The target was an HTH hxlR-type domain-containing protein from bacteria.

Target sequence: MEEKKSKKVSVKFMVEDIIGCKWSISILDLLNHGICRPGAMRREIDGLTTKVLNERLKKLLRYKIVIKHEYDEVPPRVEYKFTEFGTKFLRIVNEIQALQLEINPKEE

Starting nanobody, numbered sequentially rather than by an antibody scheme: QLQLVESGGGLVQAGGSMRLSCAASGSISYIKMGWHRQAPGKQRELVAAILLESTKYDDSVKGRFTISRDNTKNTVYLQMNSLKVEDTAVYYCARLSLYNNRATYWGQGTQVTVSS

The two are predicted to dock like this:
């Protein structure tokens, strides 16, 4: 069994993995707009379940695109924010989506 | 939550021009923005969208309308030229989903009325 940590995941792979998943772009969009709490994200995207949202956020954490902040409040709250790497990654996504806008394929 | 405030609507004669403005409460530099309109008895429809330097227009307004933005003022514009009576509608500034062109957040709307 090959050792899991032998190579870092490439940016090309991150783009493929993230862009190919439903709502991942929408979640990045919400984060960029200052909607940082999971509950608020879920309410903004029709059809998004808590399970899928958590899977997408876990992936973004693993890729170090976002970080998780936990605030000691009553009730406790959690927020996600872009890292410096994540901000640069979002620019790549935005360029892809800008080209997508020009060709204007039908939404599935 | 981003707030969007439209201005610039009103009454205009057919063939005339009008510029709508949409002031955002925060940065719009990396946000897909657009204008929708709703004519009486019709559904809201996308008129124009902008993301970075890329734009898209509904066929009915191509060549007549221009969407633009000023990121330093967090403002999106819609320049409307050669206006027609059928352009009469409530125009809404909207933040659009990055994934598709559905509006995820709306302004209050501004009435544009084109008289013959």
């Amino acid at each position: 069994m090959e050792e899991k940590k032998s190579k870092k995941v490439s940016v090309k792979f991150m783009v493929e993995d993230i862009i190919g998943c439903k709502w991942s772009i929408s979640i990045l969009d919400l984060l960029n707009h200052g909607i940082c709490r999971p509950g608020a994200m879920r309410r903004e995207i029709d059809g998004l379940t808590t399970k899928v949202l958590n899977e997408r956020l876990k992936k973004l954490l693993r890729y170090k695109i976002v970080i998780k902040h936990e605030y000691d409040e009553v009730p406790p709250r959690v927020e996600y924010k872009f890292t410096e790497f994540g901000t640069k990654f979002l620019r790549i996504v935005n360029e892809i989506q800008a080209l997508q806008l020009e060709i204007n394929p039908k939404e599935e | 939550q981003l707030q969007l405030v439209e201005s610039g609507g009103g009454l205009v004669q057919a063939g005339g021009s009008m510029r709508l403005s949409c002031a955002a409460s925060g940065s719009i530099s990396y946000i897909k923005m657009g204008w929708h309109r709703q004519a009486p008895g019709k559904q809201r429809e996308l008129v124009a969208a902008i993301l970075l330097e890329s734009t898209k227009y509904d066929d009915s307004v191509k060549g007549r309308f221009t969407i633009s933005r000023d990121n330093t003022k967090n403002t999106v514009y819609l320049q409307m030229n050669s206006l027609k009576v059928e352009d009469t509608a409530v125009y809404y500034c909207a933040r659009l989903s990055l994934y598709n062109n559905r509006a995820t957040y709306w302004g209050q709307g501004t009435q544009v009325t084109v008289s013959s």

All structures and binding effects described here were computed, not measured.

The first candidate, I31S, was predicted to preserve affinity, and the starting nanobody remained the current lead. In CDR1, isoleucine had rested against target H33; serine kept that contact and added a hydrogen bond to it. Elsewhere, binder K56 lost its hydrogen bond to target N104 and binder R95 its salt bridge to target D29, so the gains and losses may have cancelled.

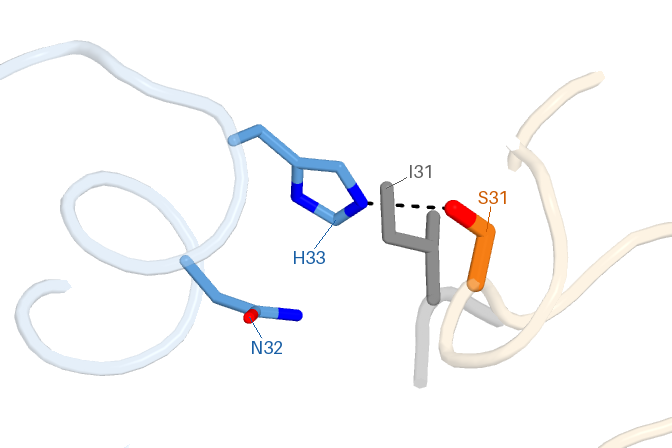
I31S beside target N32 and H33, with the old side chain in gray, the new one in orange and target residues in blue. These views use one predicted model apiece and draw its polar contacts as dashes; the text counts only contacts that most of the models share.

The modelled effect of Y30A, K32E and L96I on binding was strongly detrimental. In CDR1, Y30 had lain against target R91 and N94, while K32 had no lasting partner on the target; L96 in CDR3 had only grazed target D29. The candidate could not be placed reliably on the target, and no single mutation could be blamed.

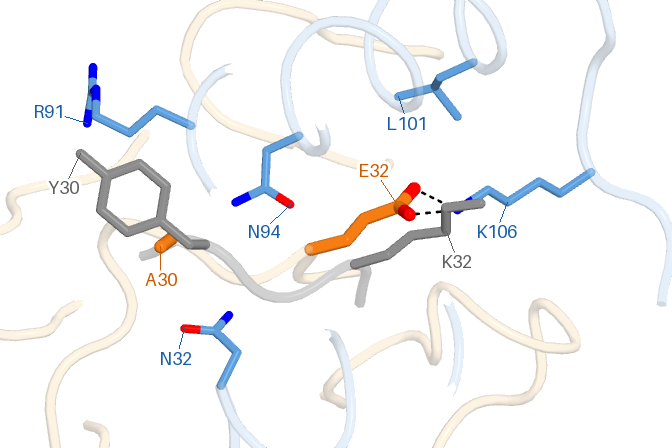
Y30A and K32E, with target N32, R91, N94, L101 and K106.

With R95Y engineered into CDR3, the nanobody was expected to be an essentially unchanged partner, and arginine was kept. Tyrosine gave up the salt bridge to target D29 and the hydrogen bonds to target D29 and H33, but still leaned on H33. This suggested that covering the histidine mattered more than carrying a charge.

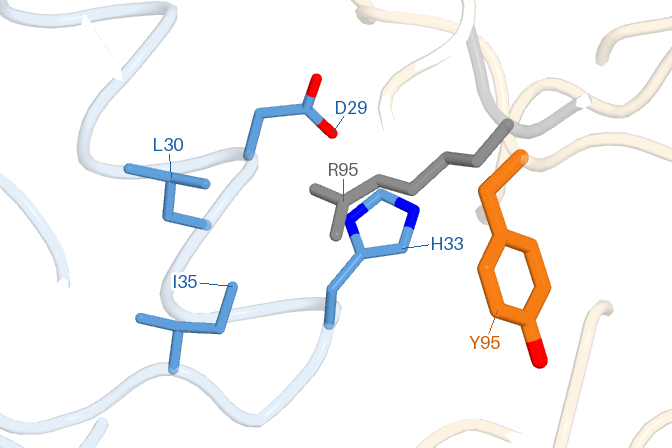
R95Y, with target D29, L30, H33 and I35.

When K32Y alone was introduced into the current lead, predicted binding was greatly weakened. The lysine had made no steady contact with the target, and the candidate gave no dependable complex, so contacts did not explain the loss. An indirect role in shaping the binding loops was one possibility.

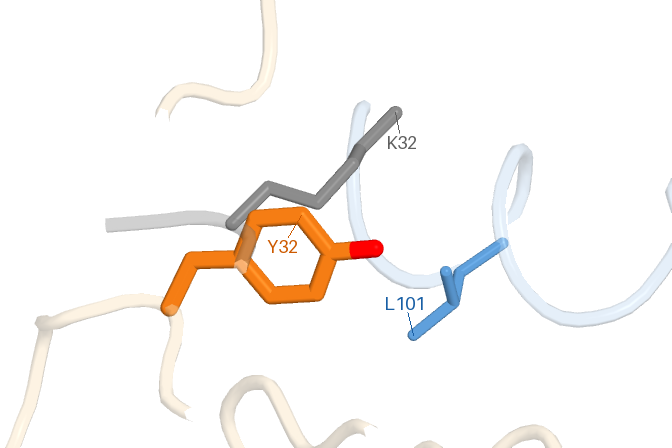
K32Y, with target L101.

S29I, Y30N and K32Y came next, all in CDR1: computed binding deteriorated against the current lead. Of the original residues, only Y30 had steadily engaged the target, and no trustworthy binding mode emerged. K32Y was the likeliest cause, having been harmful by itself.

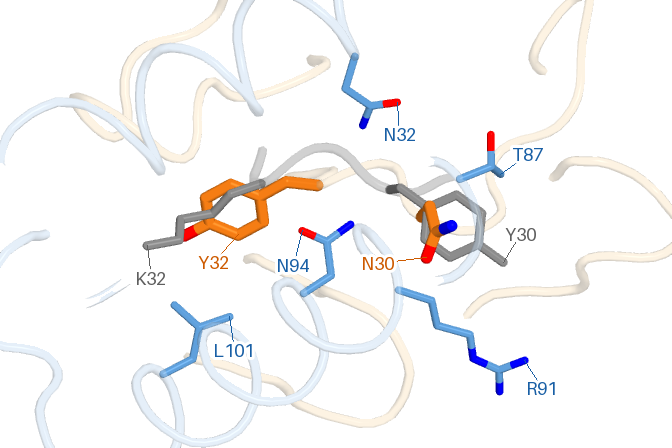
Y30N and K32Y, with target N32, T87, R91, N94 and L101.

With Y30N alone, predicted affinity was higher, and this candidate became the current lead. Asparagine kept the backbone hydrogen bond to target N32, an interaction that needs no particular side chain, and shed the ring's contacts with target R91 and N94. A smaller polar residue may have suited these polar neighbours better, although no new contact accounted for the gain.

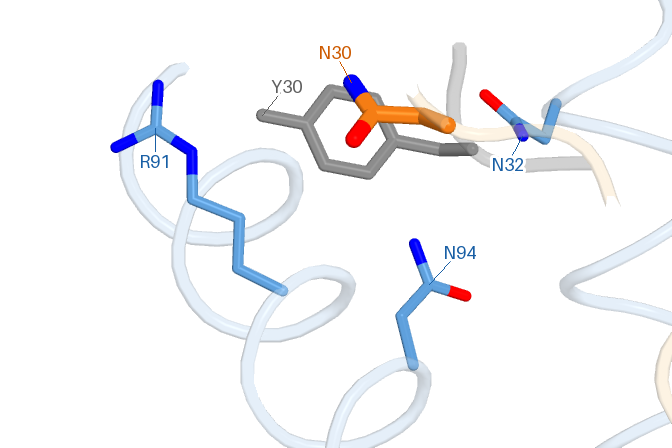
Y30N, with target N32, R91 and N94.

The candidate carrying I31V, L51V and L52Y was predicted to have sharply lower affinity. Binder I31 had only brushed target H33, but the CDR2 leucines had lain along a target helix, L51 against Q97 and A98, and L52 against N94, E95 and A98. Shortening one leucine and enlarging the other may have spoiled that fit, though there was no reliable structure to confirm it.

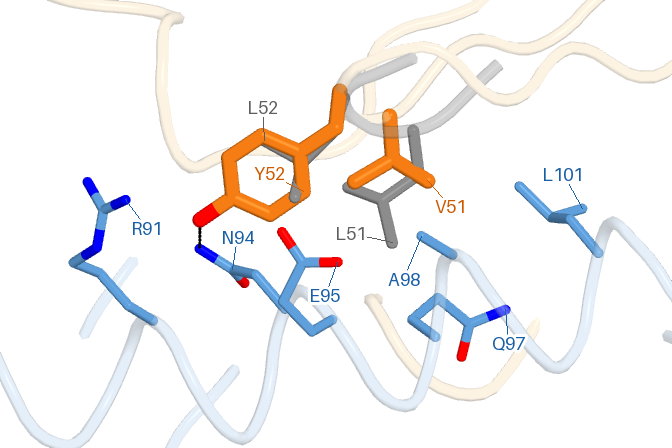
L51V and L52Y, with target R91, N94, E95, Q97, A98 and L101.

The computed effect of S54R, K56Y and N101G was also severely detrimental. In CDR2, S54 had hydrogen-bonded to target E102 and the backbone of target A98, while K56 had touched target L101 and N104 and formed a salt bridge with target E107. Binder N101, in CDR3, had hydrogen-bonded to that same glutamate. All these polar side chains were replaced at once, and without a credible complex their contributions could not be separated.

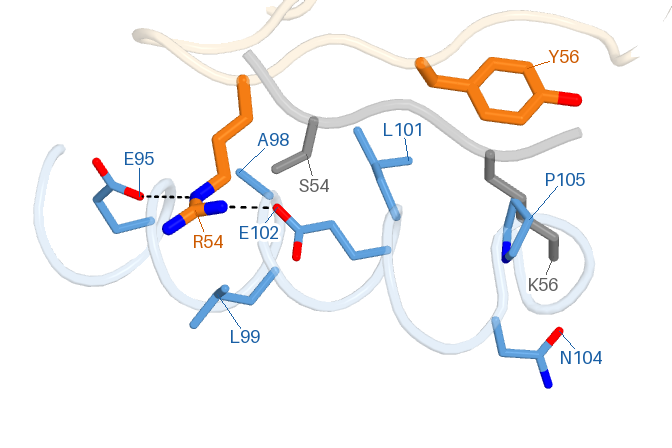
S54R and K56Y, with target residues including A98, L101, E102 and N104.

Engineering Y99S into CDR3 made the nanobody a tighter predicted partner, and the mutation joined Y30N in the current lead. Tyrosine had pressed against target I25, whereas serine only skimmed target I25, S26 and Q97; binder K56 also lost its packing against target N104. The contacts offered no clear reason for the gain, though a small residue may have let the loop settle more easily.

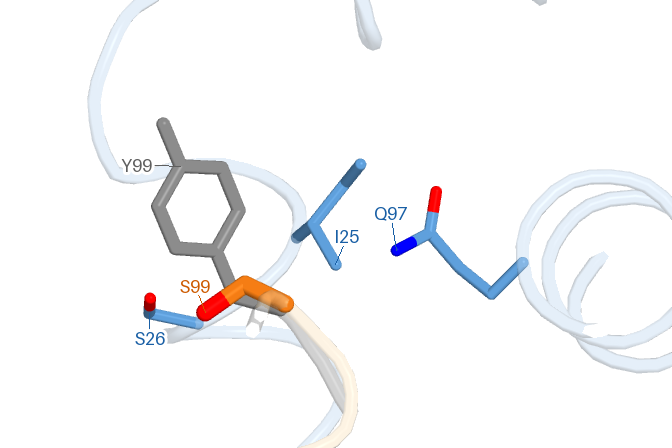
Y99S, with target I25, S26 and Q97.

When N101Y was introduced, modelled binding was weakened. The tyrosine reached target L101, which the asparagine had scarcely met, but binder A49 lost its contact with that leucine. The ring seemed to compete for a hydrophobic surface that CDR2 already used.

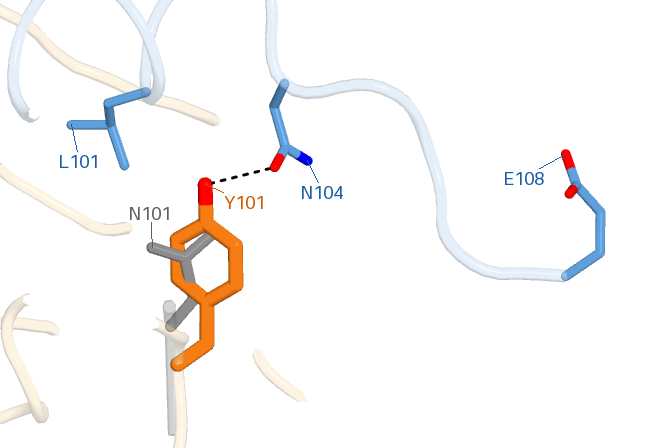
N101Y, with target L101, N104 and E108.

K56Y, S99Y and N101A were then combined: predicted binding fell below that of the current lead. Binder Y56 kept the contact with target L101 and, along with binder A101 and L46, met target P105. The restored Y99 lay against target E108 instead of I25. These new contacts near the target's chain end brought no net benefit, perhaps because the favorable Y99S had been undone.

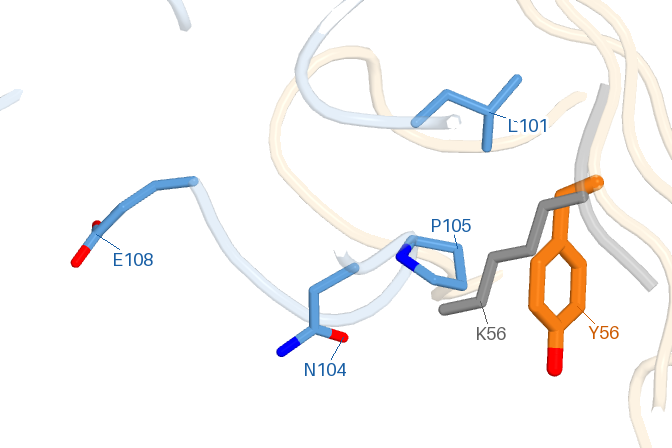
K56Y, with target L101, N104, P105 and E108.

For I31S, K56Y and S97A together, computed affinity was higher, and all three entered the current lead. Binder S31 traded packing on target H33 for a hydrogen bond, while binder R95 lost its own hydrogen bond to that residue. Y56 spanned target L101 and N104, where lysine had by then reached only the leucine. In CDR3, A97 stayed at the fringe of target D29, and S99 settled against target I25. A broad ring over a leucine was chemically plausible, but no one mutation could be credited: I31S alone had been neutral, and K56Y had appeared in two poorer combinations.

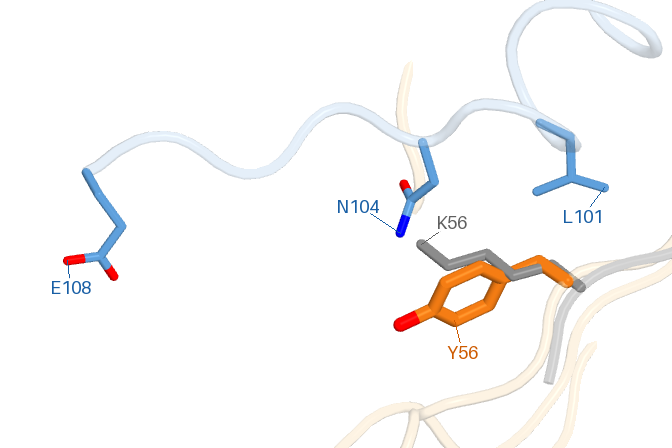
K56Y, with target L101, N104 and E108.

Candidate R95N was predicted to lower affinity greatly. Arginine had been lying against target H33, and the shorter asparagine offered a hydrogen bond in place of that packing. Given the earlier tolerance of tyrosine, the position appeared to need a side chain large enough to cover the histidine.

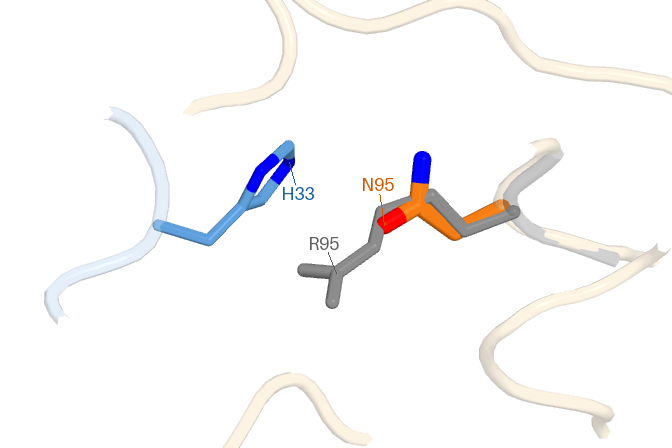
R95N, with target H33.

The modelled effect of Y56F was neutral, and tyrosine stayed. Phenylalanine met target L101 and N104 just as tyrosine had, implying that the ring supplied the contact and the hydroxyl added little.

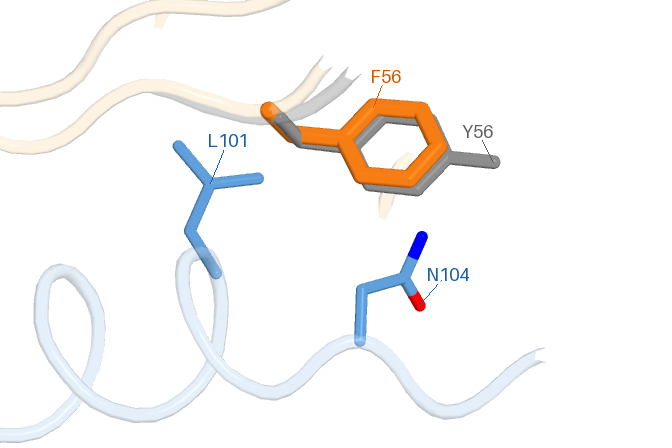
Y56F, with target L101 and N104.

With S54R, T55N and R95Y built in, the nanobody was expected to be a looser partner. Binder R54 gained a salt bridge to target E102 and contact with target L99, but lost serine's hydrogen bonds to E102 and the A98 backbone. Binder N55 remained marginal, Y95 still covered target H33, and Y56 shifted from target N104 to P105. Since R95Y had been tolerated earlier, the loss of serine's close hydrogen bonds was a plausible cause, though it was never tested alone.

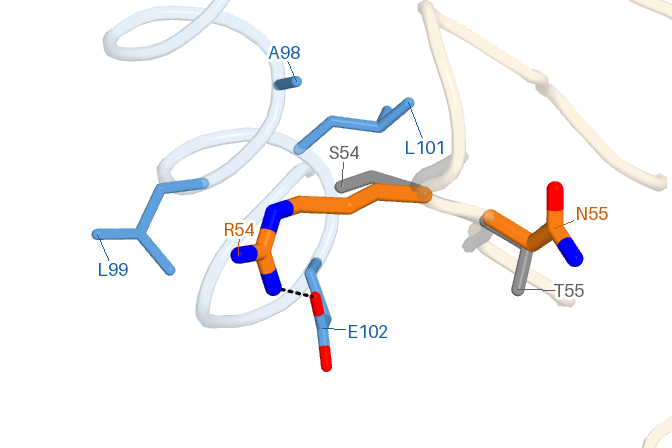
S54R and T55N, with target A98, L99, L101 and E102.

When L52N was introduced, predicted binding was left essentially unchanged, and leucine was retained. Packing against target N94 and E95 gave way to a hydrogen bond with E95. Binder N30 and R95 gained hydrogen bonds to target N94 and H33, respectively, while binder S99 lost its packing on target I25. This polar stretch of helix seemed to accept either kind of contact.

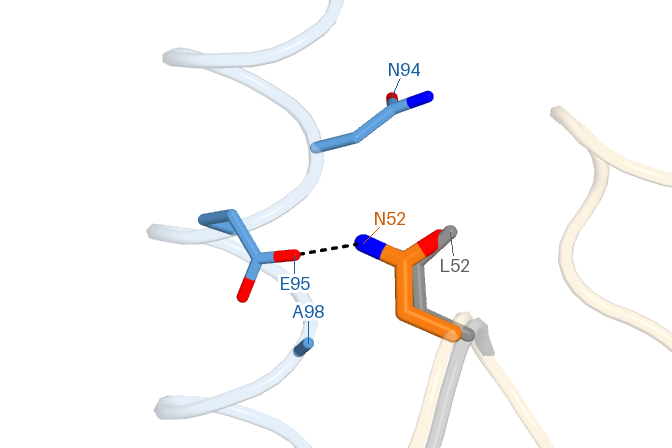
L52N, with target N94, E95 and A98.

The best design overall carried Y30N, I31S, K56Y, S97A and Y99S. It was predicted to bind far better than the starting nanobody, with moderate confidence in the modelled interface.

Final sequence: QLQLVESGGGLVQAGGSMRLSCAASGSISNSKMGWHRQAPGKQRELVAAILLESTYYDDSVKGRFTISRDNTKNTVYLQMNSLKVEDTAVYYCARLALSNNRATYWGQGTQVTVSS

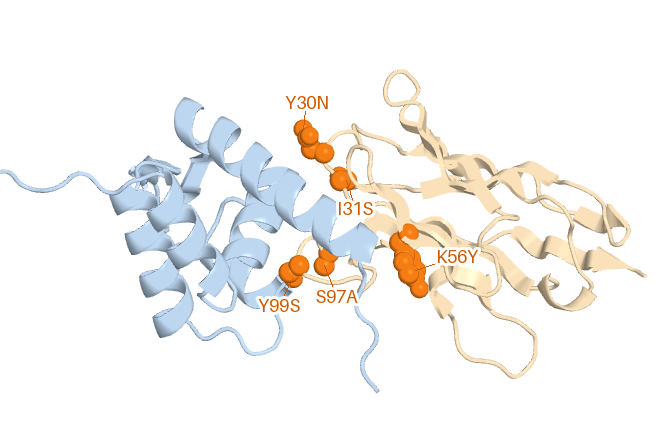
The whole final complex, with the target in pale blue, the binder in pale orange and the side chains that differ from the start as orange spheres.

The predictions favored a binder that engaged two helical stretches of the target. Along target N94 to E102 and the adjoining N104, CDR2 supplied nonpolar packing from A49 and L51, a small hydrogen-bonding serine at 54, and a ring at 56, where tyrosine and phenylalanine served equally; position 52 accepted leucine or asparagine. Along target I25 to H33, the preferred binder had a large side chain at 95 to cover H33, small polar residues at 30 and 31, and serine at 99. Binder L98, never varied, bridged the two stretches through target I25, D29 and Q97.

The predictions disfavored shortening binder R95 to asparagine and placing tyrosine at binder positions 32, 99 or 101. Arginine at 54 and the pairing of L51V with L52Y also looked best avoided, although that evidence came only from combined mutations.